Scientist: The target is an archaeal PaREP1/PaREP8 family protein from Thermoproteaceae. The site is a surface of helices and loops where hydrophobic side chains lie among charged ones.

The target sequence is: MDIKYSREELALFASGYGVVTAIRQLAKTMASPAKCGVYISAVDMYRIAERLGIAAMPRNDRQWFFEEVMKTAFDAEKLPQLLAELRQLVKSRLEELSALTRQYPRSGRFLEWSLNRGQELLRRIDDVERAYMRFLSYKAKL

The starting design, a 91-residue minibinder, is: DEDEDEVFSDEEDAGLISAPPLGVVLLAMKESGKASPKKQKKIEKLLKQFRSIMKLSDKILDEKSKDKEKKKELKKKIKKFQKESLEFFEE

The two are predicted to dock like this:
């Protein structure tokens, strides 16, 4: 069933505004271990970009660099591949955290905090992918 | 509600929360086996610091200790570990 949108609303959806907004939110979260419970270095992101053939220049500001790489991937139509690489990296971090909870049972509260925030980070990655799929859908309708 | 009657203050909790994300990166780097011999030595040194932090945290919590000297030691270990790990990650 088609949802009826105005011409202006369709143009906005097809412009990629929602994708860019979701990218900015993800980059902000990824840059702060206090928010996402995992540490993602600029080198981690650079290596992902390199594997995907995305031109990237490491920056002192990790948040800005993460946003730039993801926007470049979006423009190059490689965003789904980038998000898949990020998802795998986060999952690998969470597996290590899970193993640590068994090794330090009294400190599990701190480890579980990181696990919970990292699961939320996975959901934020999914939000970007959903915004991208919506963008593709509406662009095709124009 | 789970934080009531905790051994650590909120400030101390915040410090302890900061260590596992860094320690996990070091574990992943060790397990990959891709680091040069020089980098591998640094990884092992930093992992020793990380394990020392987690062991001391476990001991303080297990004993329900409010020993100021143990908490000061833990705070110093966390600060050192954070600084050295972040410097190492920048290569």
């Amino acid at each position: 069933m088609d949802i009826k949108y105005s011409r202006e609303e369709l143009a906005l959806f097809a412009s990629g505004y929602g994708v860019v907004t979701a990218i900015r939110q993800l980059a902000k979260t990824m840059a702060s271990p206090a928010k996402c419970g995992v540490y993602i270095s600029a080198v981690d992101m650079y290596r992902i970009a390199e594997r995907l053939g995305i031109a990237a220049m490491p920056r002192n500001d990790r948040q800005w660099f993460f946003e730039e790489v993801m926007k470049t991937a979006f423009d190059a139509e490689k965003l789904p591949q980038l998000l898949a690489e990020l998802r795998q990296l986060v999952k690998s971090r969470l597996e290590e955290l899970s193993a640590l909870t068994r090794q330090y049972p009294r400190s599990g509260r701190f480890l579980e905090w990181s696990l919970n925030r990292g699961q939320e980070l996975l959901r934020r990655i999914d939000d970007v992918e959903r915004a991208y799929m919506r963008f593709l859908s509406y662009k095709a309708k124009l | 509600d789970e934080d009531e009657d905790e051994v650590f203050s909120d400030e101390e909790d915040a410090g302890l929360i900061s260590a596992p994300p860094l320690g996990v990166v070091l574990l992943a780097m060790k397990e990959s086996g891709k680091a040069s011999p020089k980098k591998q030595k640094k990884i092992e040194k930093l992992l020793k610091q990380f394990r020392s932090i987690m062991k001391l945290s476990d001991k303080i919590l297990d004993e329900k200790s409010k020993d100021k000297e143990k908490k000061k030691e833990l705070k110093k270990k966390i600060k050192k570990f954070q600084k050295e790990s972040l410097e190492f990650f920048e290569e």

How do they meet?

Colleague: Binder helix 1 lies across target Y39, L97, L100, F110 and L111, while helix 2 meets target Y104, R106 and S107. All structures and outcomes here come from comparing computed predictions, not from measurement.

Scientist: What does P20Y/E31K do in binder helix 1?

Colleague: It gives a large predicted loss. Binder P20 originally rests against target L111, and binder E31 sits near the like-charged target E96. The candidate has no reliable placement. Tyrosine may be too bulky there, but its effect cannot be separated from the charge reversal.

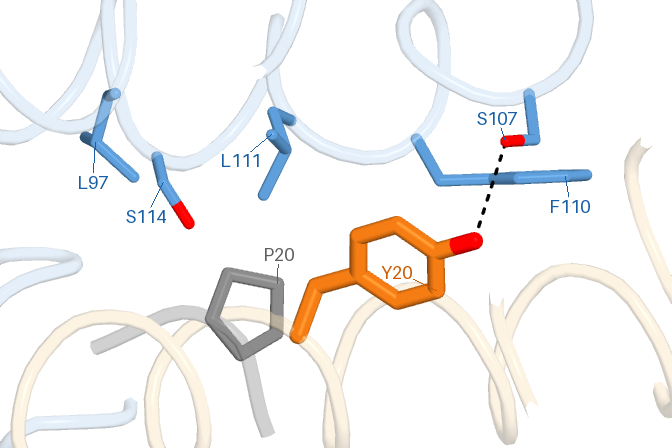
Binder P20Y near target L97, F110 and L111, with the old side chain gray, the new one orange and target residues blue. The close-ups each come from a single predicted structure, whose polar contacts are dashed; a bond that most other predictions lack is treated as absent in the text.

Scientist: And P20A alone?

Colleague: That is also much less likely to bind, by the model, which cannot settle on a pose. The starting design may depend on proline's contact with target L111 or on the backbone shape its ring imposes.

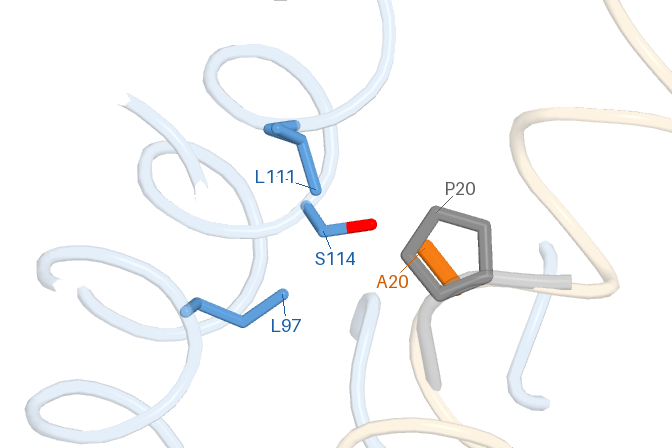
Binder P20A laid onto the earlier pose, beside target L97, L111 and S114.

Scientist: What about replacing both prolines, with P20F/P21N?

Colleague: The pair is predicted to be strongly deleterious. Binder P21 normally touches the target loop at G37 and V38. Removing both rings could disturb packing and local shape, but the new arrangement is too uncertain to tell.

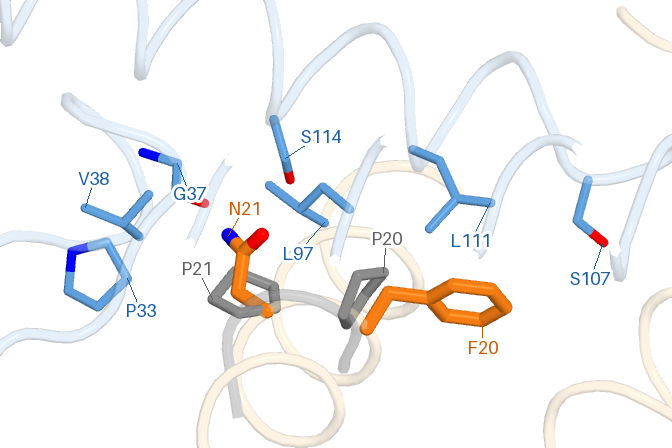
Binder P20F/P21N laid onto the earlier pose, near target G37, V38 and L111.

Scientist: How does D13Y/V24S fare in the same helix?

Colleague: It brings a large predicted loss. Binder Y13 lies against target R109 and F110 but cannot make aspartate's salt bridge to R109. Binder V24 touches target R93, E96 and L97, whereas the smaller, polar serine keeps only L97. Either change could be costly, despite a new contact between binder P20 and target F110.

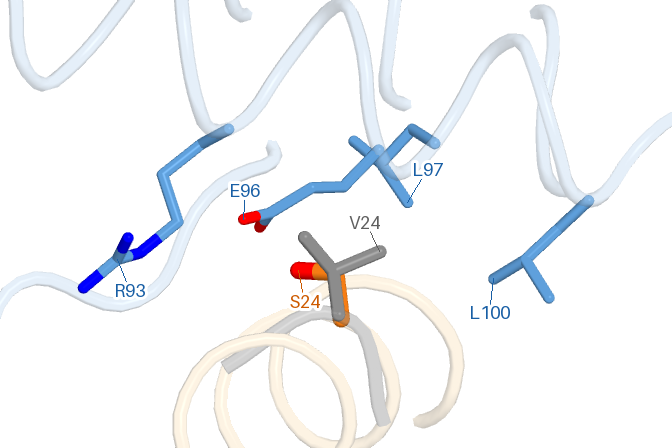
Binder V24S with target R93, E96, L97 and L100.

Scientist: What happens with S32A, farther along helix 1?

Colleague: The model makes this candidate far less likely to bind. Neither serine nor alanine touches the target consistently, so the contacts do not explain it. The starting design remains the best design so far.

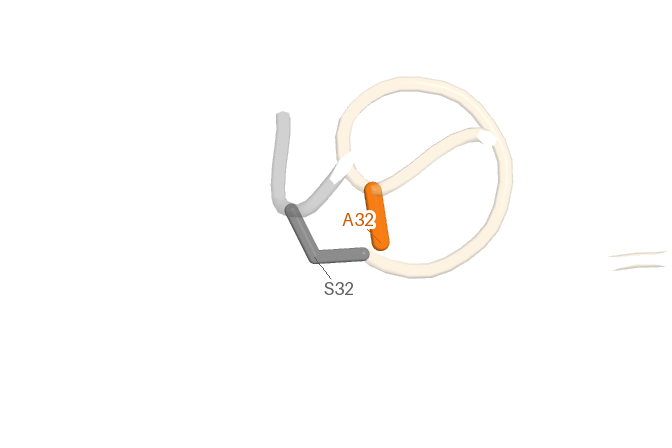
Binder S32A, with no target residue close enough to be drawn.

Scientist: And P21Y/A28G, also in helix 1?

Colleague: That is a predicted gain, and it becomes the best design so far. The pose shifts. Where binder P21 meets target G37 and V38, Y21 meets target P33, A34 and W113, nonpolar surfaces suited to a broad aromatic ring. Binder A28 grazes target R93, and G28 grazes both R93 and Y39.

Elsewhere, binder P20 moves from target L111 to F110, and binder V24 picks up target V38 and W113. Binder D13 and I17 lose target F110 and W113, respectively. Tyrosine may supply an anchor while glycine allows a close approach, but this candidate isolates neither.

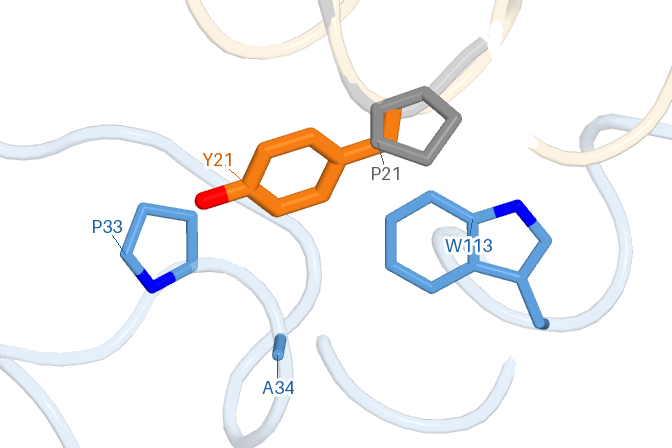
Binder P21Y with target P33, A34 and W113, the old binder laid onto the new pose.

Scientist: Building on that, what does M54Y/D58N do in helix 2?

Colleague: It is predicted to be strongly deleterious. Binder M54 fits against target Y104, S107 and L111. Binder D58 forms hydrogen bonds to the backbone of target R106 and S107, plus a salt bridge to R106. With both mutations, no dependable pose emerges. A rigid ring may not fit where flexible methionine does, though the lost charge could also matter.

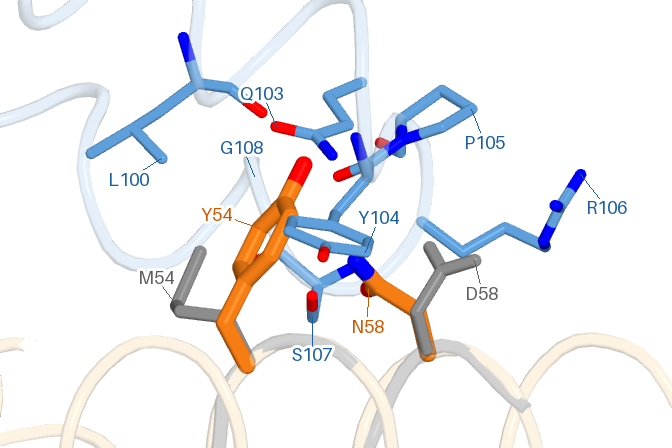
Binder M54Y/D58N laid onto the earlier pose, near target L100, Y104, R106 and S107.

Scientist: What about M54E by itself?

Colleague: Another large predicted loss follows, and the model cannot place the binder with confidence. Glutamate would put a charge against target Y104 and L111, where shedding its surrounding water is probably costly.

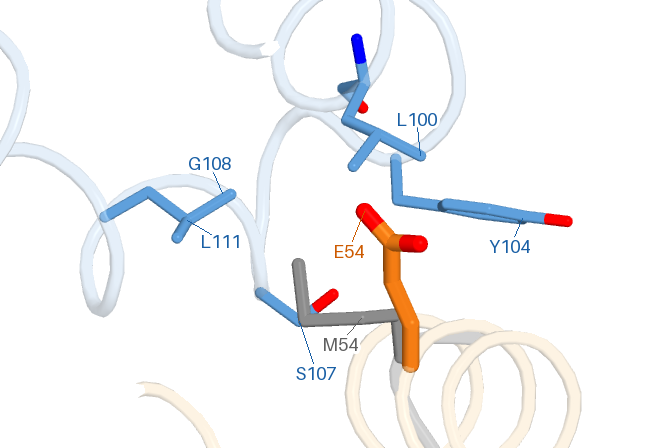
Binder M54E laid onto the earlier pose, among target L100, Y104, S107 and L111.

Scientist: Back in helix 1, how does S32E do?

Colleague: It is predicted to be neutral and is not kept. In the shifted pose, binder S32 hydrogen-bonds to target S41 and D44, and through its backbone to target R47. Glutamate trades these bonds for packing against target S41 and V43. Meanwhile, binder K30 gains a salt bridge to target E96, and binder E31 no longer sits beside that negative charge. These changes may offset each other.

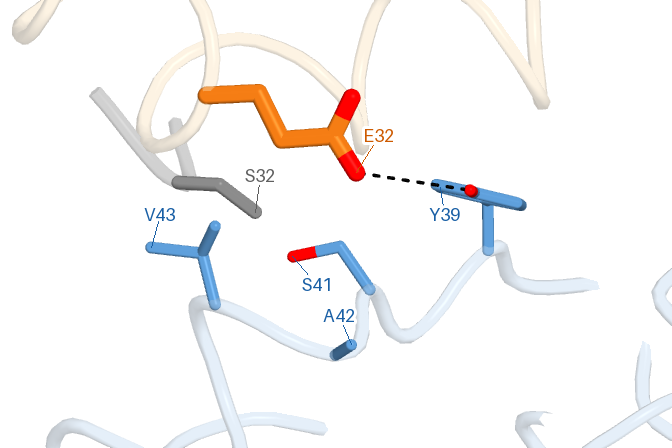
Binder S32E near target Y39, S41 and V43, the old binder laid onto the new pose.

Scientist: And G28A/R51L, with one mutation each in helices 1 and 2?

Colleague: Binding becomes much less likely, by the model. Binder G28 only brushes target Y39 and R93, while binder R51 leans on target L100. The candidate has no trustworthy pose. An added methyl group might crowd the shifted interface, or leucine might poorly replace the long, charged arginine.

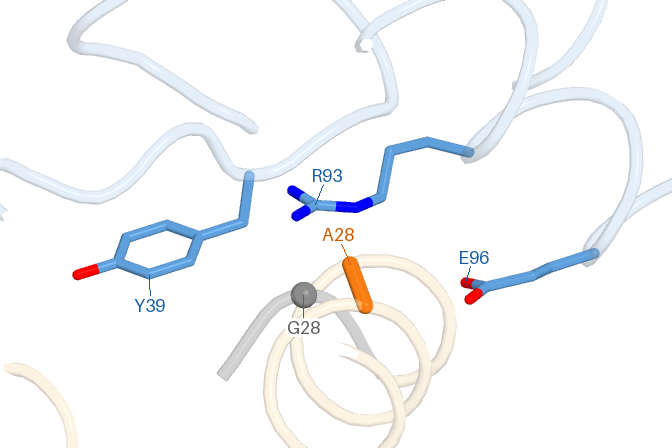
Binder G28A with target Y39, R93 and E96.

Scientist: What comes of S32A/D58N?

Colleague: There is essentially no predicted change, so neither is carried forward. Binder A32 loses serine's side-chain hydrogen bonds but keeps the backbone bond to target R47. Binder N58 gives up the salt bridge yet still bonds to the backbone of target R106 and S107. S32A is very costly in the starting design, so its effect appears to depend on the surrounding sequence.

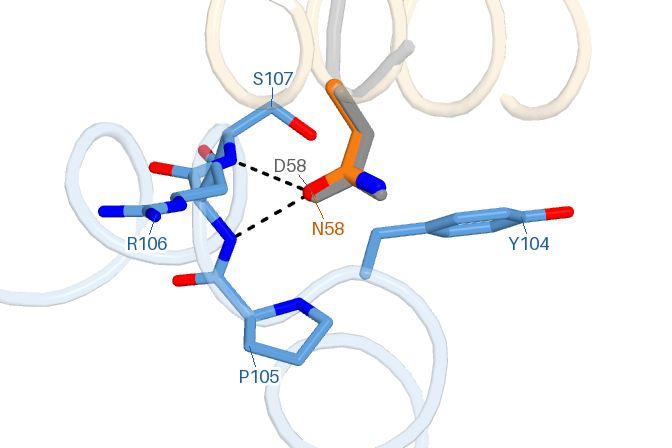
Binder D58N with target Y104, P105, R106 and S107.

Scientist: What does E31A do in helix 1?

Colleague: This mutation is predicted to be beneficial and joins the best design so far. Binder E31 touches target R93 and E96, bringing two carboxylates close together. Alanine keeps the R93 contact without the charge, and binder L27 now rests against target E96. Relief of repulsion is the likely reason.

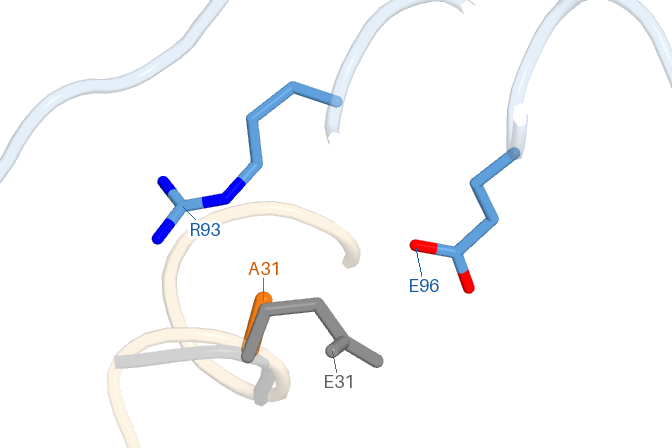
Binder E31A with target R93 and E96.

Scientist: And D58N alone on that design?

Colleague: It comes out neutral in the prediction, and D58 stays. Asparagine, close to aspartate in shape, preserves the packing against target Y104 and R106 and the hydrogen bonds to the target backbone. Only the salt bridge goes, which suggests that the charge is dispensable here.

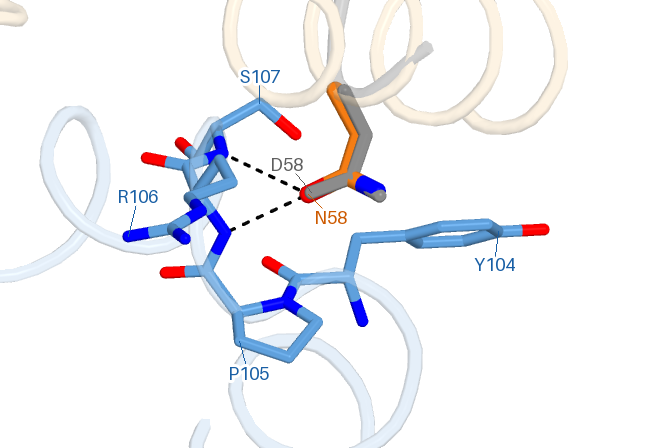
Binder D58N beside target Y104, R106 and S107.

Scientist: How about Y21N?

Colleague: That candidate is less likely to bind, by the model. Asparagine makes no lasting contact where tyrosine reaches target P33, A34 and W113, and binder V24 loses W113 too. A salt bridge from binder D13 to target R109 appears, but seemingly does not compensate. This single mutation supports a contribution from the tyrosine itself, which is retained.

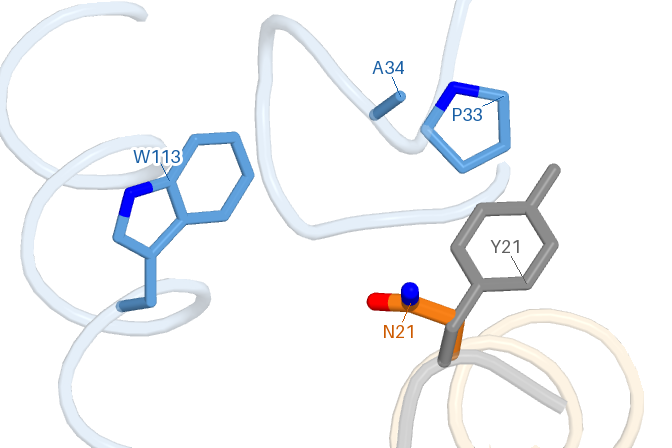
Binder Y21N with target P33, A34 and W113.

Scientist: What happens with I17G/P20A in helix 1?

Colleague: The pair yields a predicted gain, and both enter the best design so far. Binder I17 has no consistent contact, whereas G17 lightly touches target F110. Binder A20 keeps proline's contact with F110, and binder D13 gains packing there and a salt bridge to target R109. Smaller side chains may let this stretch settle better, though neither mutation can take sole credit. P20A alone is a large predicted loss in the starting design, so the shifted pose or the accompanying glycine may change what this position tolerates.

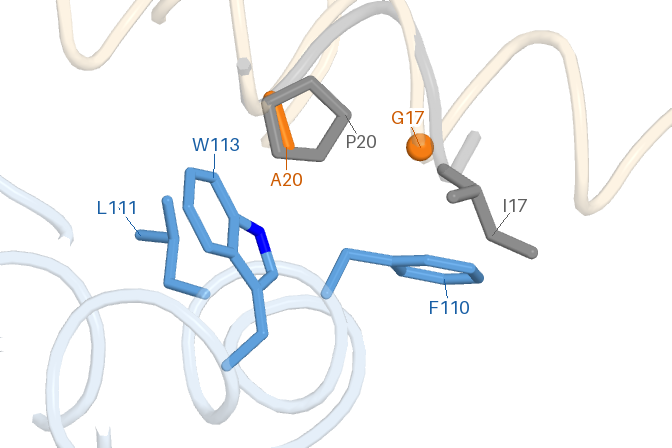
Binder I17G/P20A with target F110, L111 and W113.

Scientist: In helix 2, what about M54L/D58N?

Colleague: It is about as likely to bind, by the model, and is not adopted. Binder L54 packs against target L100 and Y104, giving up methionine's packing with S107 and L111 but keeping the backbone hydrogen bond to S107. Binder N58 again loses only its salt bridge. Binder E4 gains one with target R109, while binder D62 stops packing against target R106. Since D58N is tolerated repeatedly, tyrosine is the likelier problem in M54Y/D58N.

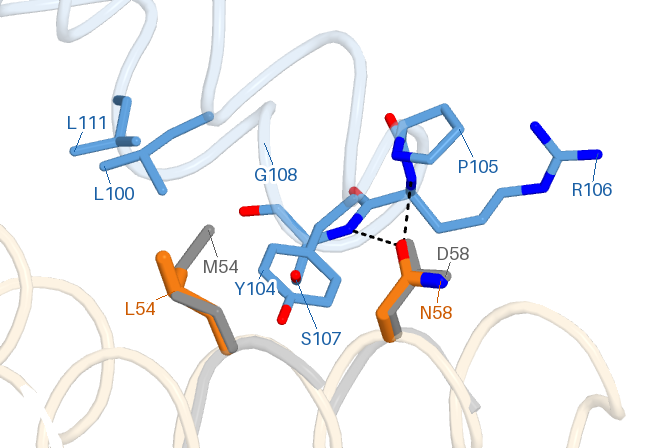
Binder M54L/D58N with target L100, Y104, R106, S107 and L111.

Scientist: And V25I/M54L?

Colleague: That is predicted to be neutral too, and neither mutation is kept. In helix 1, binder I25 touches target P33 and Y39 just as valine does, so the extra carbon finds no new partner. Binder L54 again meets target L100 and Y104. Both positions seem to accept a similar aliphatic side chain.

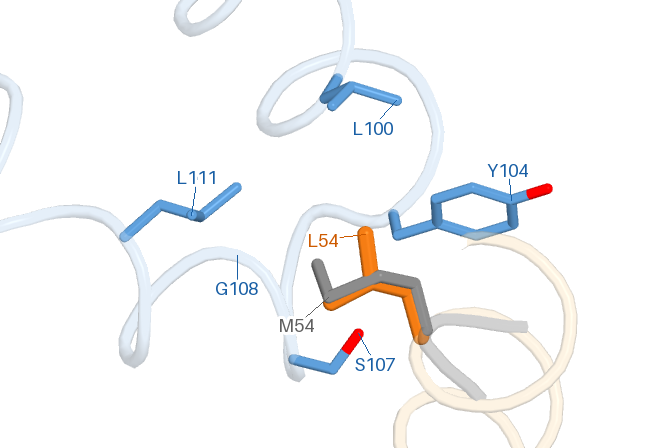
Binder M54L with target L100, Y104, S107 and L111.

Scientist: Which design is best overall?

Colleague: The one carrying I17G/P20A/P21Y/A28G/E31A. It shows a large predicted gain over the start, and its interface is modelled with confidence.

Its sequence is: DEDEDEVFSDEEDAGLGSAAYLGVVLLGMKASGKASPKKQKKIEKLLKQFRSIMKLSDKILDEKSKDKEKKKELKKKIKKFQKESLEFFEE

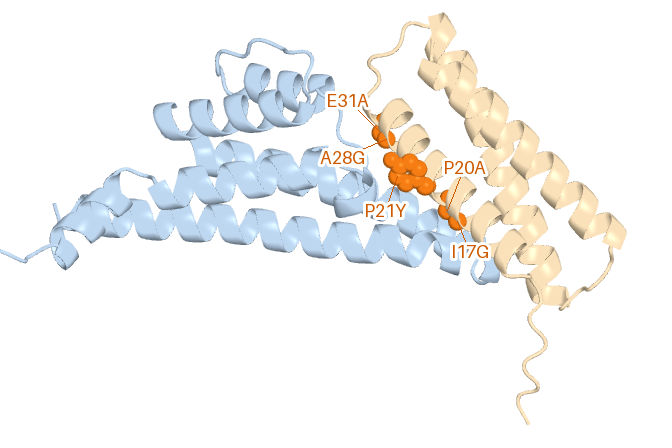
The final complex, with the target pale blue, the binder pale orange and side chains that differ from the start as orange spheres.

Scientist: So what does this target want from a binder?

Colleague: On helix 1, the predictions favor an aromatic tyrosine at binder position 21, against target P33, A34 and W113, and a small, uncharged residue at binder position 31, near target E96. Aliphatic side chains at binder positions 24 and 25 cover target W113, P33 and Y39. Binder F8, D13, L16 and A20 gather around target F110, with D13 also pairing with target R109. Small residues at binder positions 17, 20 and 28 are favored, though that evidence comes from paired mutations.

On helix 2, the predictions favor methionine or leucine at binder position 54, against target Y104, and aspartate or asparagine at binder position 58, bonding to the backbone of target R106 and S107.

They argue against glutamate, and probably tyrosine, at binder position 54, glutamate at 31, and asparagine in place of the ring at 21. They also caution against assuming that an effect at binder position 20 or 32 carries over from one pose to another.